# Designing an antibody Fv against MamB

The target is MamB, a magnetosome protein from Magnetospira sp., and the sequence used may cover just one domain. The binding site spans a helix, neighbouring strands and their loops.

Target: MGSSHHHHHHSSGLVPRGSHMNDVLVDAYNIAKDSQHVHGVHYIRGRNVGEDVHLDINIYVDADLKVFESDLVADAIRRKIEAEVDHVRDVHVGVTPVRIAA

Starting Fv: VH: EVQLQQSGPGLVKPSQTLSLTCAISGDSVSSRGSFWNWIRQSPSRGLEWLGRTYYSSSWRNDYAVSVKSRITINPDTSKNQFSLQLNSVTPEDTAVYYCARPRDTDGNRWNPNTLGVWGQGTMVTVSS VL: QAVVTQPASVSGSPGQSITISCTGTSSDIGGNVYISWYQQHPGKAPKLIIYENSERPSGISYRFSGSKSGNTASLTISGLQAEDEANYYCSSYFDNLSFGGGTKVTVL

Predicted structure:
């Protein structure tokens, strides 16, 4: 985060100082977007709890996936984020179905 | 304040390589959460996203399917720039080319697909 | 092919409200996928005016509002002014970042 000001900010992708938030958001976003059956990340947000980030991420999937398939996709993403991203806790992965035209 | 300044030649012959550079001030090209995009605009195709480069544990690229076989987007950390190379151009590649970066986040939310900072644009004509 | 479509042009008189539509080509892309709107004056780069369907970046007039219903997103410009004469593009991300064909707004 840039510090060349008071109400004036000069910082890329502004993220709260002194937290792991930026690293968690970026790394989790990329795990999700690169996962099988994922067509994009609808939203991602974190909440600081001590030095850890509690994460809520929502992904776009094909509306034609069966419910159990979308649950498996979400669970695989959650497990991968928890395994590979430092300082993350309590990951929730939600699914937004989107109907894809042929 | 983040600013993007483009440079590169405005005339390219068919079959050659189009090469443009986007210089960054107020941010680092390797800053996490900053995705560096190229977009072009022509009367026939409107605005067309070409691709992006970004740093996340390593340098990564996303390229539009329509240009994937011909495009390269590279960072230059020593000059704080990123570049576009488009090989084997034809007159259909004539367009105004823009570099762009996502808007700043709300702190605990992130969406790299909303482009809040744009370069000034570079008109590139492909003609013999 | 375009993921979203827009009318080619919309016109209005000063002080009126106008609405520009952005309709997804698949049943849910306009509905479930976030839409952004960009304004572009001649010779200038696009400027982000709405993101996440209805959010305004700092510095954007409250006269610009965004909404989405079903498979159609809408940009409404209230209190139309001469400076609003420009091209307007909707945008979405689904596998790739894509833009609508653009709508030229003419102020009569």
């Amino acid at each position: 985060m840039g510090s060349s000001h008071h109400h004036h900010h000069h910082s890329s992708g502004l993220v709260p100082r002194g937290s792991h938030m930026n690293d968690v958001l970026v790394d989790a976003y990329n795990i999700a977007k690169d996962s099988q059956h994922v067509h994009g990340v609808h939203y991602i947000r974190g909440r600081n709890v001590g030095e850890d980030v509690h994460l809520d991420i929502n992904i776009y999937v094909d509306a034609d996936l069966k419910v159990f398939e979308s649950d498996l996709v979400a669970d695989a993403i959650r497990r991968k984020i928890e395994a590979e991203v430092d300082h993350v806790r309590d990951v929730h992965v939600g699914v937004t179905p989107v109907r894809i035209a042929a | 304040e983040v600013q993007l300044q483009q440079s590169g030649p405005g005339l390219v012959k068919p079959s050659q390589t189009l090469s443009l550079t986007c210089a960054i001030s107020g941010d680092s090209v390797s800053s996490r959460g900053s995705f560096w995009n190229w977009i072009r605009q022509s009367p026939s195709r409107g605005l067309e996203w070409l691709g992006r480069t970004y740093y996340s544990s390593s340098w990564r690229n996303d390229y539009a399917v329509s240009v994937k076989s011909r495009i390269t987007i590279n960072p230059d950390t020593s000059k704080n720039q990123f570049s576009l190379q488009l090989n084997s151009v034809t007159p259909e590649d004539t367009a105004v080319y823009y570099c762009a970066r996502p808007r700043d986040t709300d702190g605990n939310r992130w969406n790299p697909n909303t482009l809040g900072v744009w370069g000034q644009g570079t008109m590139v004509t492909v003609s013999s | 092919q375009a993921v979203v479509t827009q009318p080619a042009s919309v016109s209005g008189s000063p002080g009126q409200s106008i609405t520009i539509s952005c309709t997804g080509t698949s049943s849910d892309i306009g509905g479930n996928v976030y839409i952004s709107w960009y304004q572009q004056h001649p010779g200038k780069a696009p400027k982000l005016i709405i993101y996440e369907n209805s959010e305004r970046p700092s510095g954007i007039s409250y006269r610009f509002s965004g909404s989405k219903s079903g498979n159609t997103a809408s940009l409404t410009i209230s209190g139309l002014q001469a400076e609003d004469e420009a091209n307007y593009y909707c945008s979405s991300y689904f596998d790739n970042l894509s833009f609508g064909g653009g709508t030229k707004v003419t102020v009569l």

Every structure and binding effect here is predicted by computer, and none is measured. Numbering runs sequentially along each chain, without an antibody numbering scheme. Binder residues are labelled VH or VL.

Each candidate is built on and compared with the current lead, initially the starting Fv. Substitutions arrive in groups, so their individual effects can only be inferred.

## VH F35L and R101T, VL D95Q

VL D95 in CDR-L3 packs against target H39 and hydrogen-bonds with it, including backbone to backbone. VH F35 and R101 only graze target N30 and S12, respectively.

These substitutions may render the binder far less potent than the current lead, by prediction. No reliable pose emerges, so the loss cannot be traced to particular contacts.

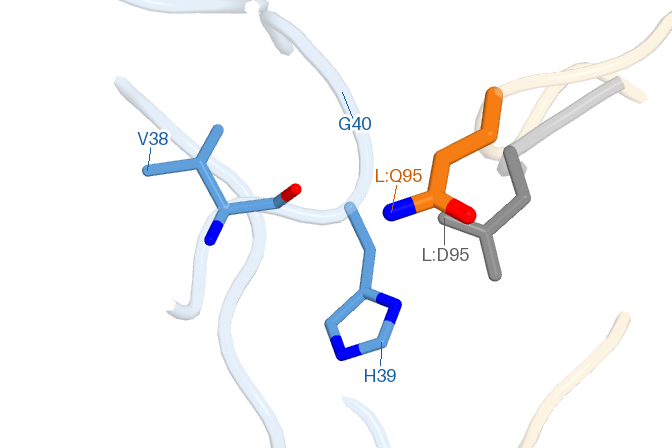
VL D95Q overlaid on the earlier pose near target V38, H39 and G40, with old side chains gray, new ones orange and target residues blue. Throughout, dashed lines are the polar contacts of just the one model drawn; the discussion ignores those that don't recur across predictions.

## VH S34G, Y54W, D104S and P112D

VH Y54 in CDR-H2 lies on target N30 and hydrogen-bonds to target K33. VH D104 touches target L14, VH P112 rests on target Y29, and VH S34 has no stable partner.

Modelled against the target, this variant shows a large loss in affinity. The pose shifts, and VH S104 loses contact, although VH D112 bonds to target Y29. VH W54 packs on target K33 without a hydrogen bond, suggesting that bulk cannot replace tyrosine's hydroxyl.

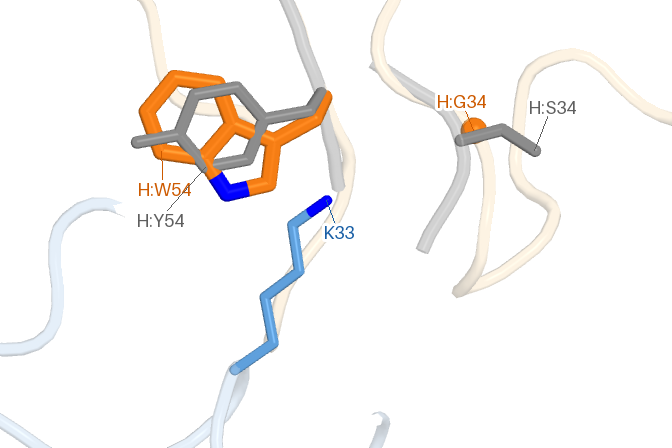
VH Y54W and S34G near target K33, with the old binder overlaid on the new pose.

## VH G26Y and S57D, VL F94W

VL F94 in CDR-L3 sits against target H39, Y60, V98 and I100. VH S57 brushes target D27, while VH G26 makes no lasting contact.

The predicted effect on binding is detrimental. VL W94 loses target H39, and neither new VH residue engages. The larger ring may fit poorly, displacing the Fv enough that VH W110 leaves target L25.

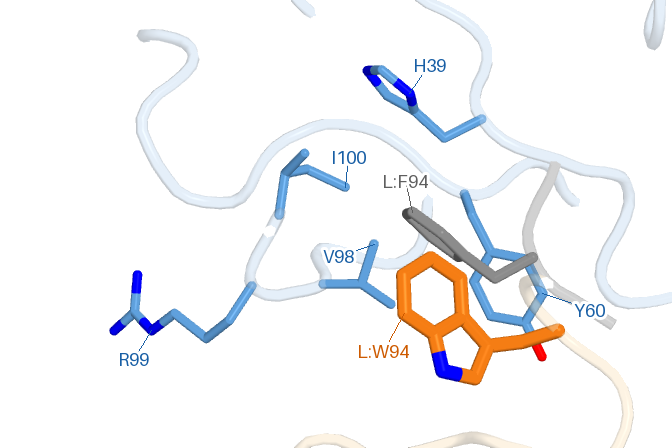
VL F94W among target H39, Y60, V98 and I100.

## VH N108D, VL N32D, Y93L and D95H

VH N108 in CDR-H3 touches target M21 and bonds to the backbone of target G46. VL N32 contacts target T96 and P97, while VL Y93 and D95 meet target G40 and H39, respectively.

Predicted binding probably persists about unchanged, and the current lead stays. In a shifted pose, VH D108 and VL L93 hardly engage, VL D32 bonds to target H42, and VL H95 packs on target H39. New packing by VH F35 and Y54 on target V26 may offset the losses.

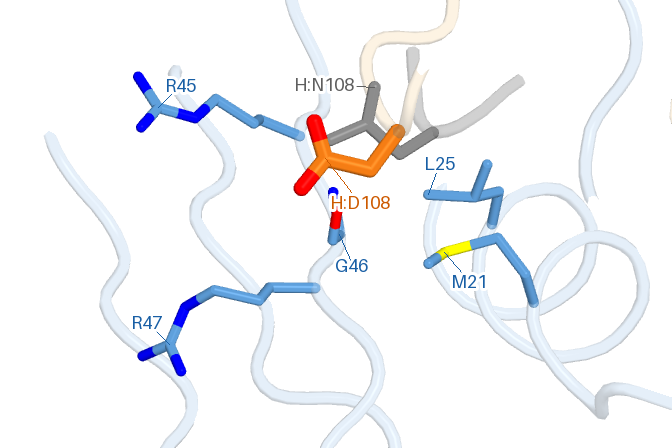
VH N108D near target M21, R45 and G46.

## VH R32F, S34T and N108H

VH R32 in CDR-H1 forms salt bridges with target D23 and D27 on the helix. VH N108 bonds to target G46, and VH S34 has no steady contact.

The model suggests these changes make the binder much less potent. The pose moves, with VH T34 and H108 unengaged. VH F32 packs on target N22 and D23 but cannot pair with acids. That seems the likelier cost, since the previous candidate tolerates losing the VH N108 bonds.

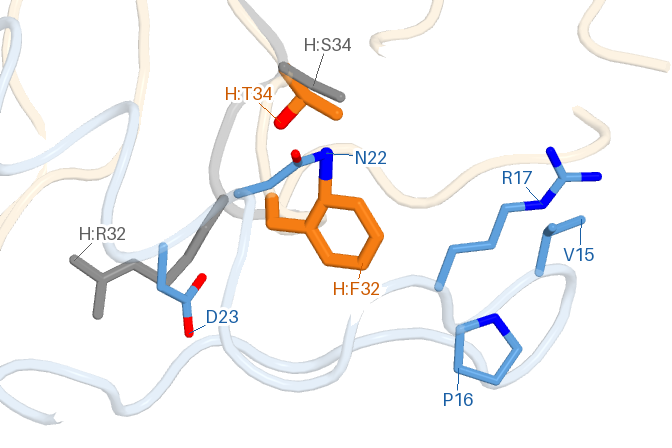
VH R32F and S34T near target N22 and D23, with the old binder overlaid on the new pose.

## VH R52D and W110D

VH W110 in CDR-H3 covers target L25, V26, Y29 and I44, and pairs with the I44 backbone. VH R52 sits near the like-charged target K33.

This variant shows a large predicted loss in affinity, with no dependable pose. A small, charged aspartate is plausibly a poor substitute for tryptophan on a hydrophobic patch, though VH R52D may contribute.

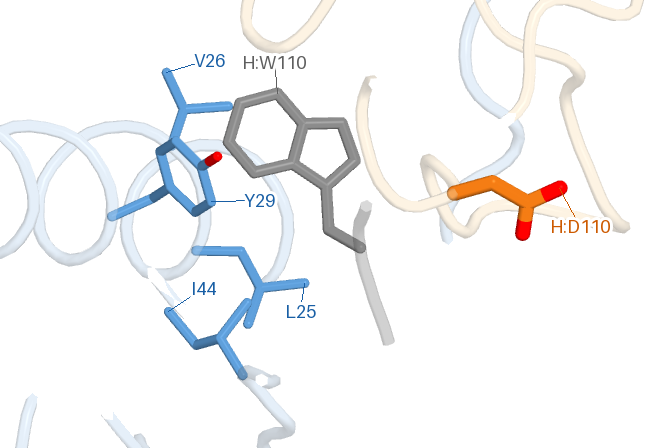
VH W110D overlaid on the earlier pose beside target L25, V26, Y29 and I44.

## VH D27A, VL S26Y, S27V and N32I

In CDR-L1, VL S26 and S27 hydrogen-bond to target R99, and VL N32 to the backbone of target P97. VH D27 has no regular partner.

The computed effect on binding is unfavorable. Those bonds disappear. VL Y26 packs on target I100 and A101, and VL I32 packs on target T96 and V98, with a backbone bond to target H42. The added packing apparently does not repay the lost polar contacts.

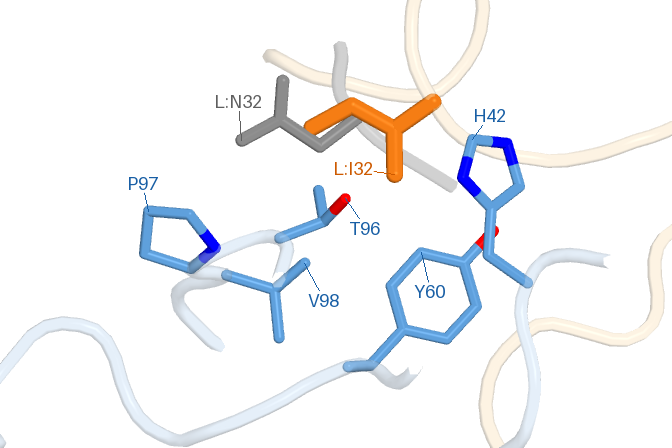
VL N32I beside target H42, T96, P97 and V98.

## VH R60Q, VL D95E

VH R60 in CDR-H2 packs on target N30 and forms a salt bridge with target D34. VL D95 bonds to target H39.

In the model, binding probably improves, and both substitutions enter the current lead. VL E95 preserves the hold on target H39. VH Q60 gives up the salt bridge, while VH F35, Y54 and S56 gain packing on the helix. A smaller, neutral side chain may let these neighbours settle closer.

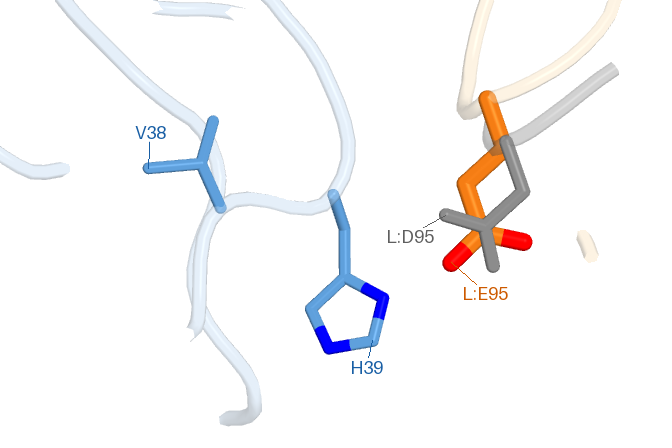
VL D95E beside target V38 and H39.

## VH R32H and S57I, VL S26V and E95Q

VH R32 pairs with target D23 and D27, and VH S57 skims the latter. VL S26 and E95 make backbone bonds with target A101 and H39, respectively.

These substitutions are predicted to leave the binder far less potent. VH H32 hydrogen-bonds to target D23 without salt bridges, and both VL backbone bonds vanish. Histidine is shorter than arginine and mostly neutral, which again suggests that these acids favor a long, positive partner.

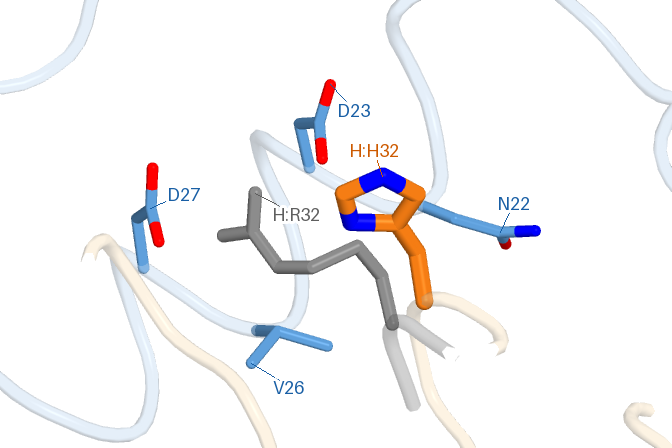
VH R32H near target N22, D23 and D27.

## VL V33L, F94L, E95H and L97P

VL V33 scarcely reaches target Y60, and VL F94 packs on target H39, Y60, V98 and I100. VL E95 bonds to target H39, while VL L97 makes no steady contact.

Modelled against the target, the variant gains affinity, and all four substitutions join the current lead. The pose shifts, with VL L33 on target Y60 and VL L94 on target Y60 and V98. VL H95 packs on target K33, H39 and G40 and bonds to the V38 and H39 backbones. Histidine also appears in an earlier neutral candidate, so any benefit may depend on its neighbours.

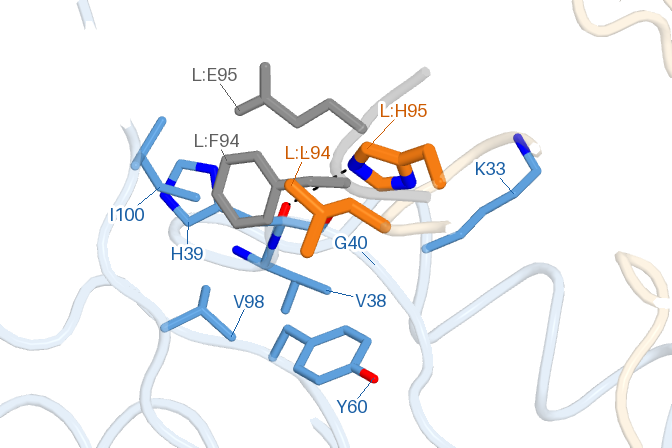
VL F94L and E95H among target K33, V38, H39, Y60 and V98.

## VH F35R, VL L94W

VH F35 rests on target V26 and Y29, and VL L94 on target Y60 and V98.

The predicted effect on binding is strongly detrimental. In a changed pose, VH R35 trades its packing for a hydrogen bond to target N30, and VL W94 leaves target Y60, touching V98 and I100. Charge at one hydrophobic patch and excess bulk at the other could both be responsible.

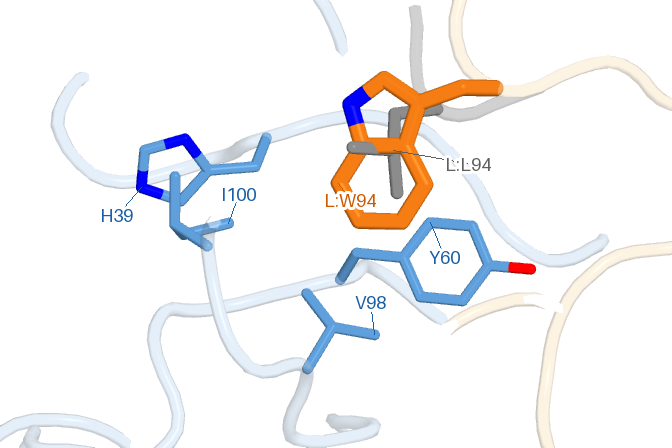
VL L94W near target Y60, V98 and I100.

## VH Y54D and P112A, VL L33Y and Y93R

VH Y54 spans target V26, N30 and K33, and VH P112 touches target Y29. VL L33 packs on target Y60, and VL Y93 bonds to the target H42 backbone.

Predicted binding probably deteriorates sharply. The pose shifts, although the other three positions keep their partners. VH D54 forms a salt bridge with target K33 but loses the helix packing, so charge pairing seems insufficient to replace tyrosine.

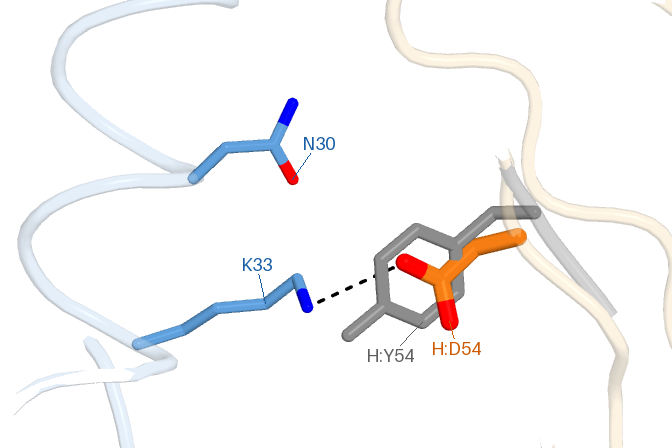
VH Y54D near target N30 and K33, with the old binder overlaid on the new pose.

## VH D106K, VL L33D and L94F

VL L33 and L94 both pack on target Y60, with the latter also on target V98. VH D106 has no stable contact.

These changes may make the binder less potent, according to the model. VL D33 hydrogen-bonds to target Y60, and VL F94 regains target H39 and I100. However, VL H95 loses backbone bonds to target V38 and H39, so the ring may gain contacts at its neighbour's expense.

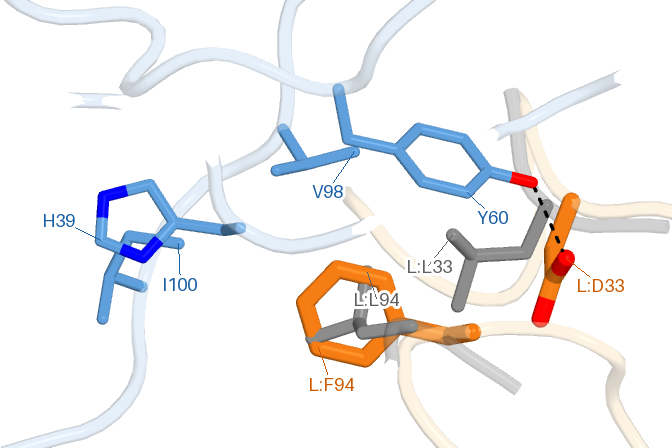
VL L94F and L33D near target H39, Y60, V98 and I100.

## VH G33N, Y54L and D106N, VL H95V

VH Y54 packs along the target helix and bonds to target N30, while VL H95 grips the target V38–G40 loop. VH G33 grazes target N22 and V26, and VH D106 is unengaged.

This variant shows a large computed loss in affinity. VH L54 and VL V95 make only glancing contacts. Neither side chain can hydrogen-bond, which likely weakens the hold on both helix and loop.

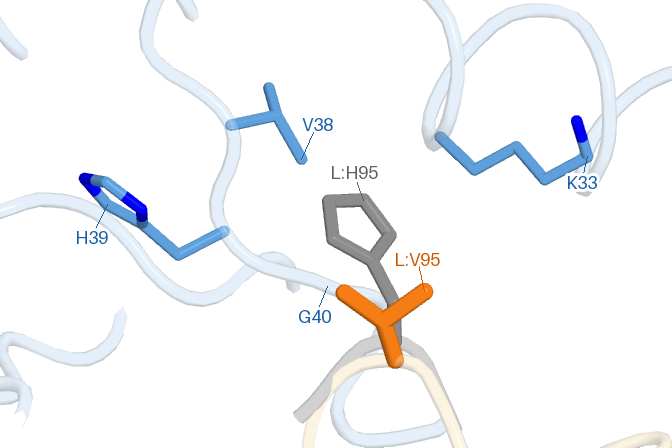
VL H95V beside target K33, V38, H39 and G40.

## VL Y93R and L94H

VL Y93 bonds to the target H42 backbone, and VL L94 packs on target Y60 and V98.

The modelled effect on binding is severely detrimental. VL R93 keeps the bond, but VL H94 only brushes the surface. Polar histidine may suit this hydrophobic spot poorly, though the arginine, seen in another large predicted loss, could share responsibility.

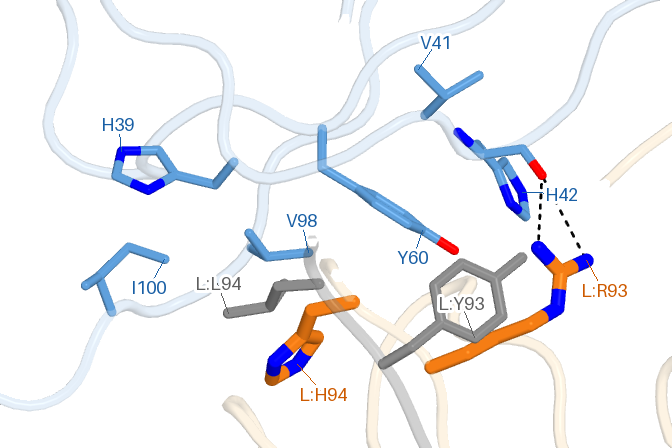
VL L94H and Y93R near target H42, Y60 and V98.

## VH S57D, VL L94V

VH S57 lies at the edge of target D27, and VL L94 contacts target Y60 and V98.

Binding probably deteriorates in the prediction. VL V94 touches target H39, Y60 and I100 but loses V98. VH D57 sits near the like-charged target D27, and repulsion could explain why VH F35, Y54 and S56 lose helix packing.

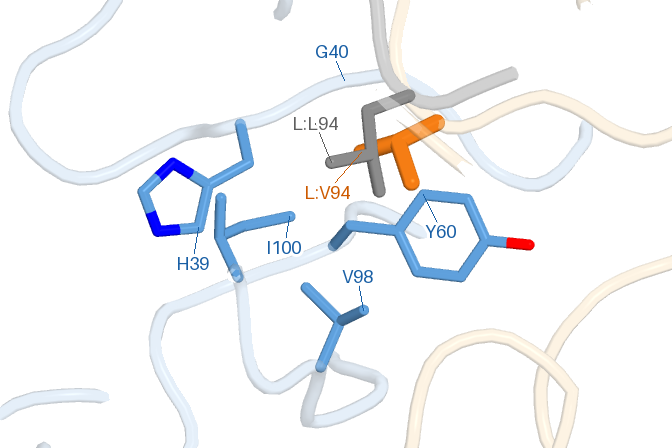
VL L94V among target H39, Y60, V98 and I100.

## VH R52Q and R103P, VL Y34L

VH R52 hydrogen-bonds to target Y29, VL Y34 packs on target H42, and VH R103 has no lasting contact.

These substitutions are predicted to make the binder more potent, and all three pass into the current lead. VL L34 retains target H42, while VH Q52 and P103 make no steady contacts. VH Y54 regains its bond to target K33 and VL D28 forms a salt bridge with target R99, although VL L33 and H95 lose contacts. Removing positive charge near target K33 may help, but the contacts do not settle the cause.

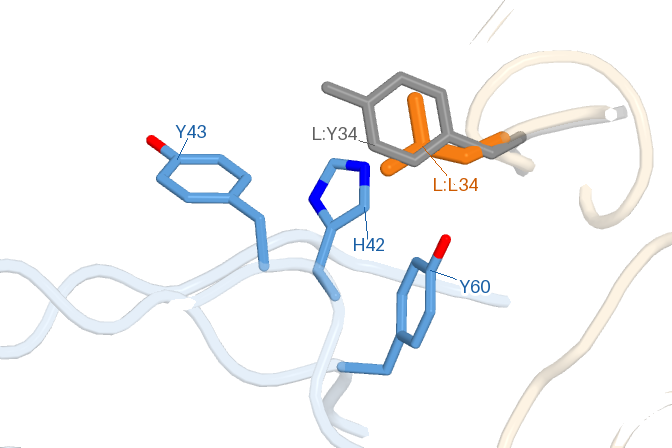
VL Y34L beside target H42, Y43 and Y60.

## VH G33N, T105Q and G107S

VH G33 lightly touches target N22 and V26. VH T105 and G107 in CDR-H3 have no steady partners.

Modelled against the target, this variant loses much affinity. The new side chains add little contact, and the pose shifts, costing VH R32 and F35 packing on the helix. Replacing glycines may crowd or strain these loops.

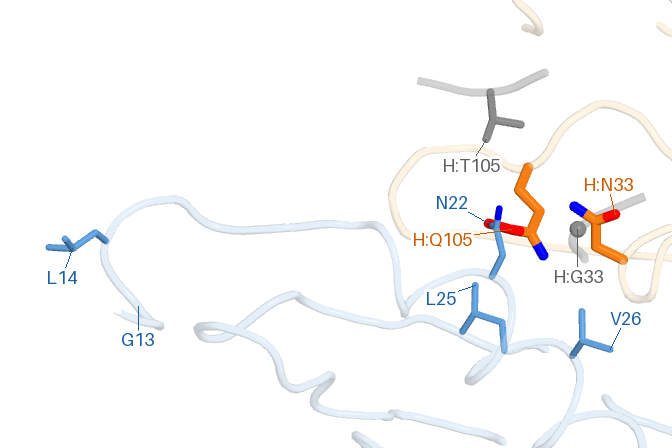
VH G33N and T105Q near target N22, L25 and V26.

## The resulting design

The best design carries VH R52Q, R60Q and R103P with VL V33L, Y34L, F94L, D95H and L97P. It is predicted to bind far better than the starting Fv, with a confidently modelled interface.

Final Fv: VH: EVQLQQSGPGLVKPSQTLSLTCAISGDSVSSRGSFWNWIRQSPSRGLEWLGQTYYSSSWQNDYAVSVKSRITINPDTSKNQFSLQLNSVTPEDTAVYYCARPPDTDGNRWNPNTLGVWGQGTMVTVSS VL: QAVVTQPASVSGSPGQSITISCTGTSSDIGGNLLISWYQQHPGKAPKLIIYENSERPSGISYRFSGSKSGNTASLTISGLQAEDEANYYCSSYLHNPSFGGGTKVTVL

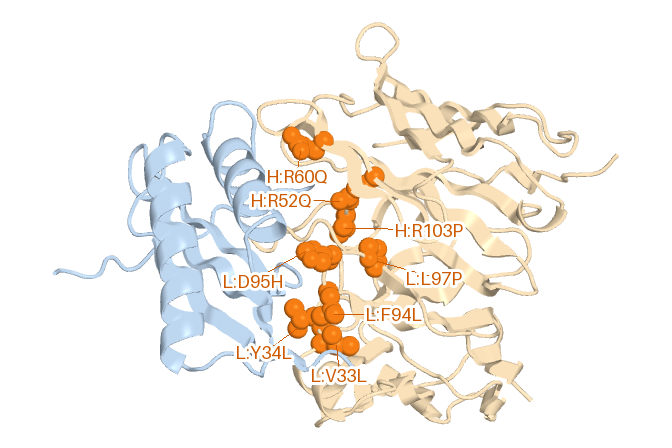
The final complex, with the target pale blue, the binder pale orange and side chains that differ from the start as orange spheres.

## What MamB wants from a binder

Along the helix, the predictions favor arginine at VH 32 for target D23 and D27, and tyrosine at VH 54 for packing and hydrogen bonds around target N30 and K33. Aromatic VH F35 and W110 cover the hydrophobic surface around target V26 and Y29.

Across the strands and loops, they favor leucine at VL 94 against target Y60 and V98, histidine at VL 95 for the target V38–G40 loop, and polar CDR-L1 residues near target P97 and R99.

They disfavor charge on the hydrophobic patches, aspartate at VH 57, asparagine at VH 33, and larger, smaller or polar replacements for VL L94. Because no substitution is tested alone, each preference remains an inference from combined changes.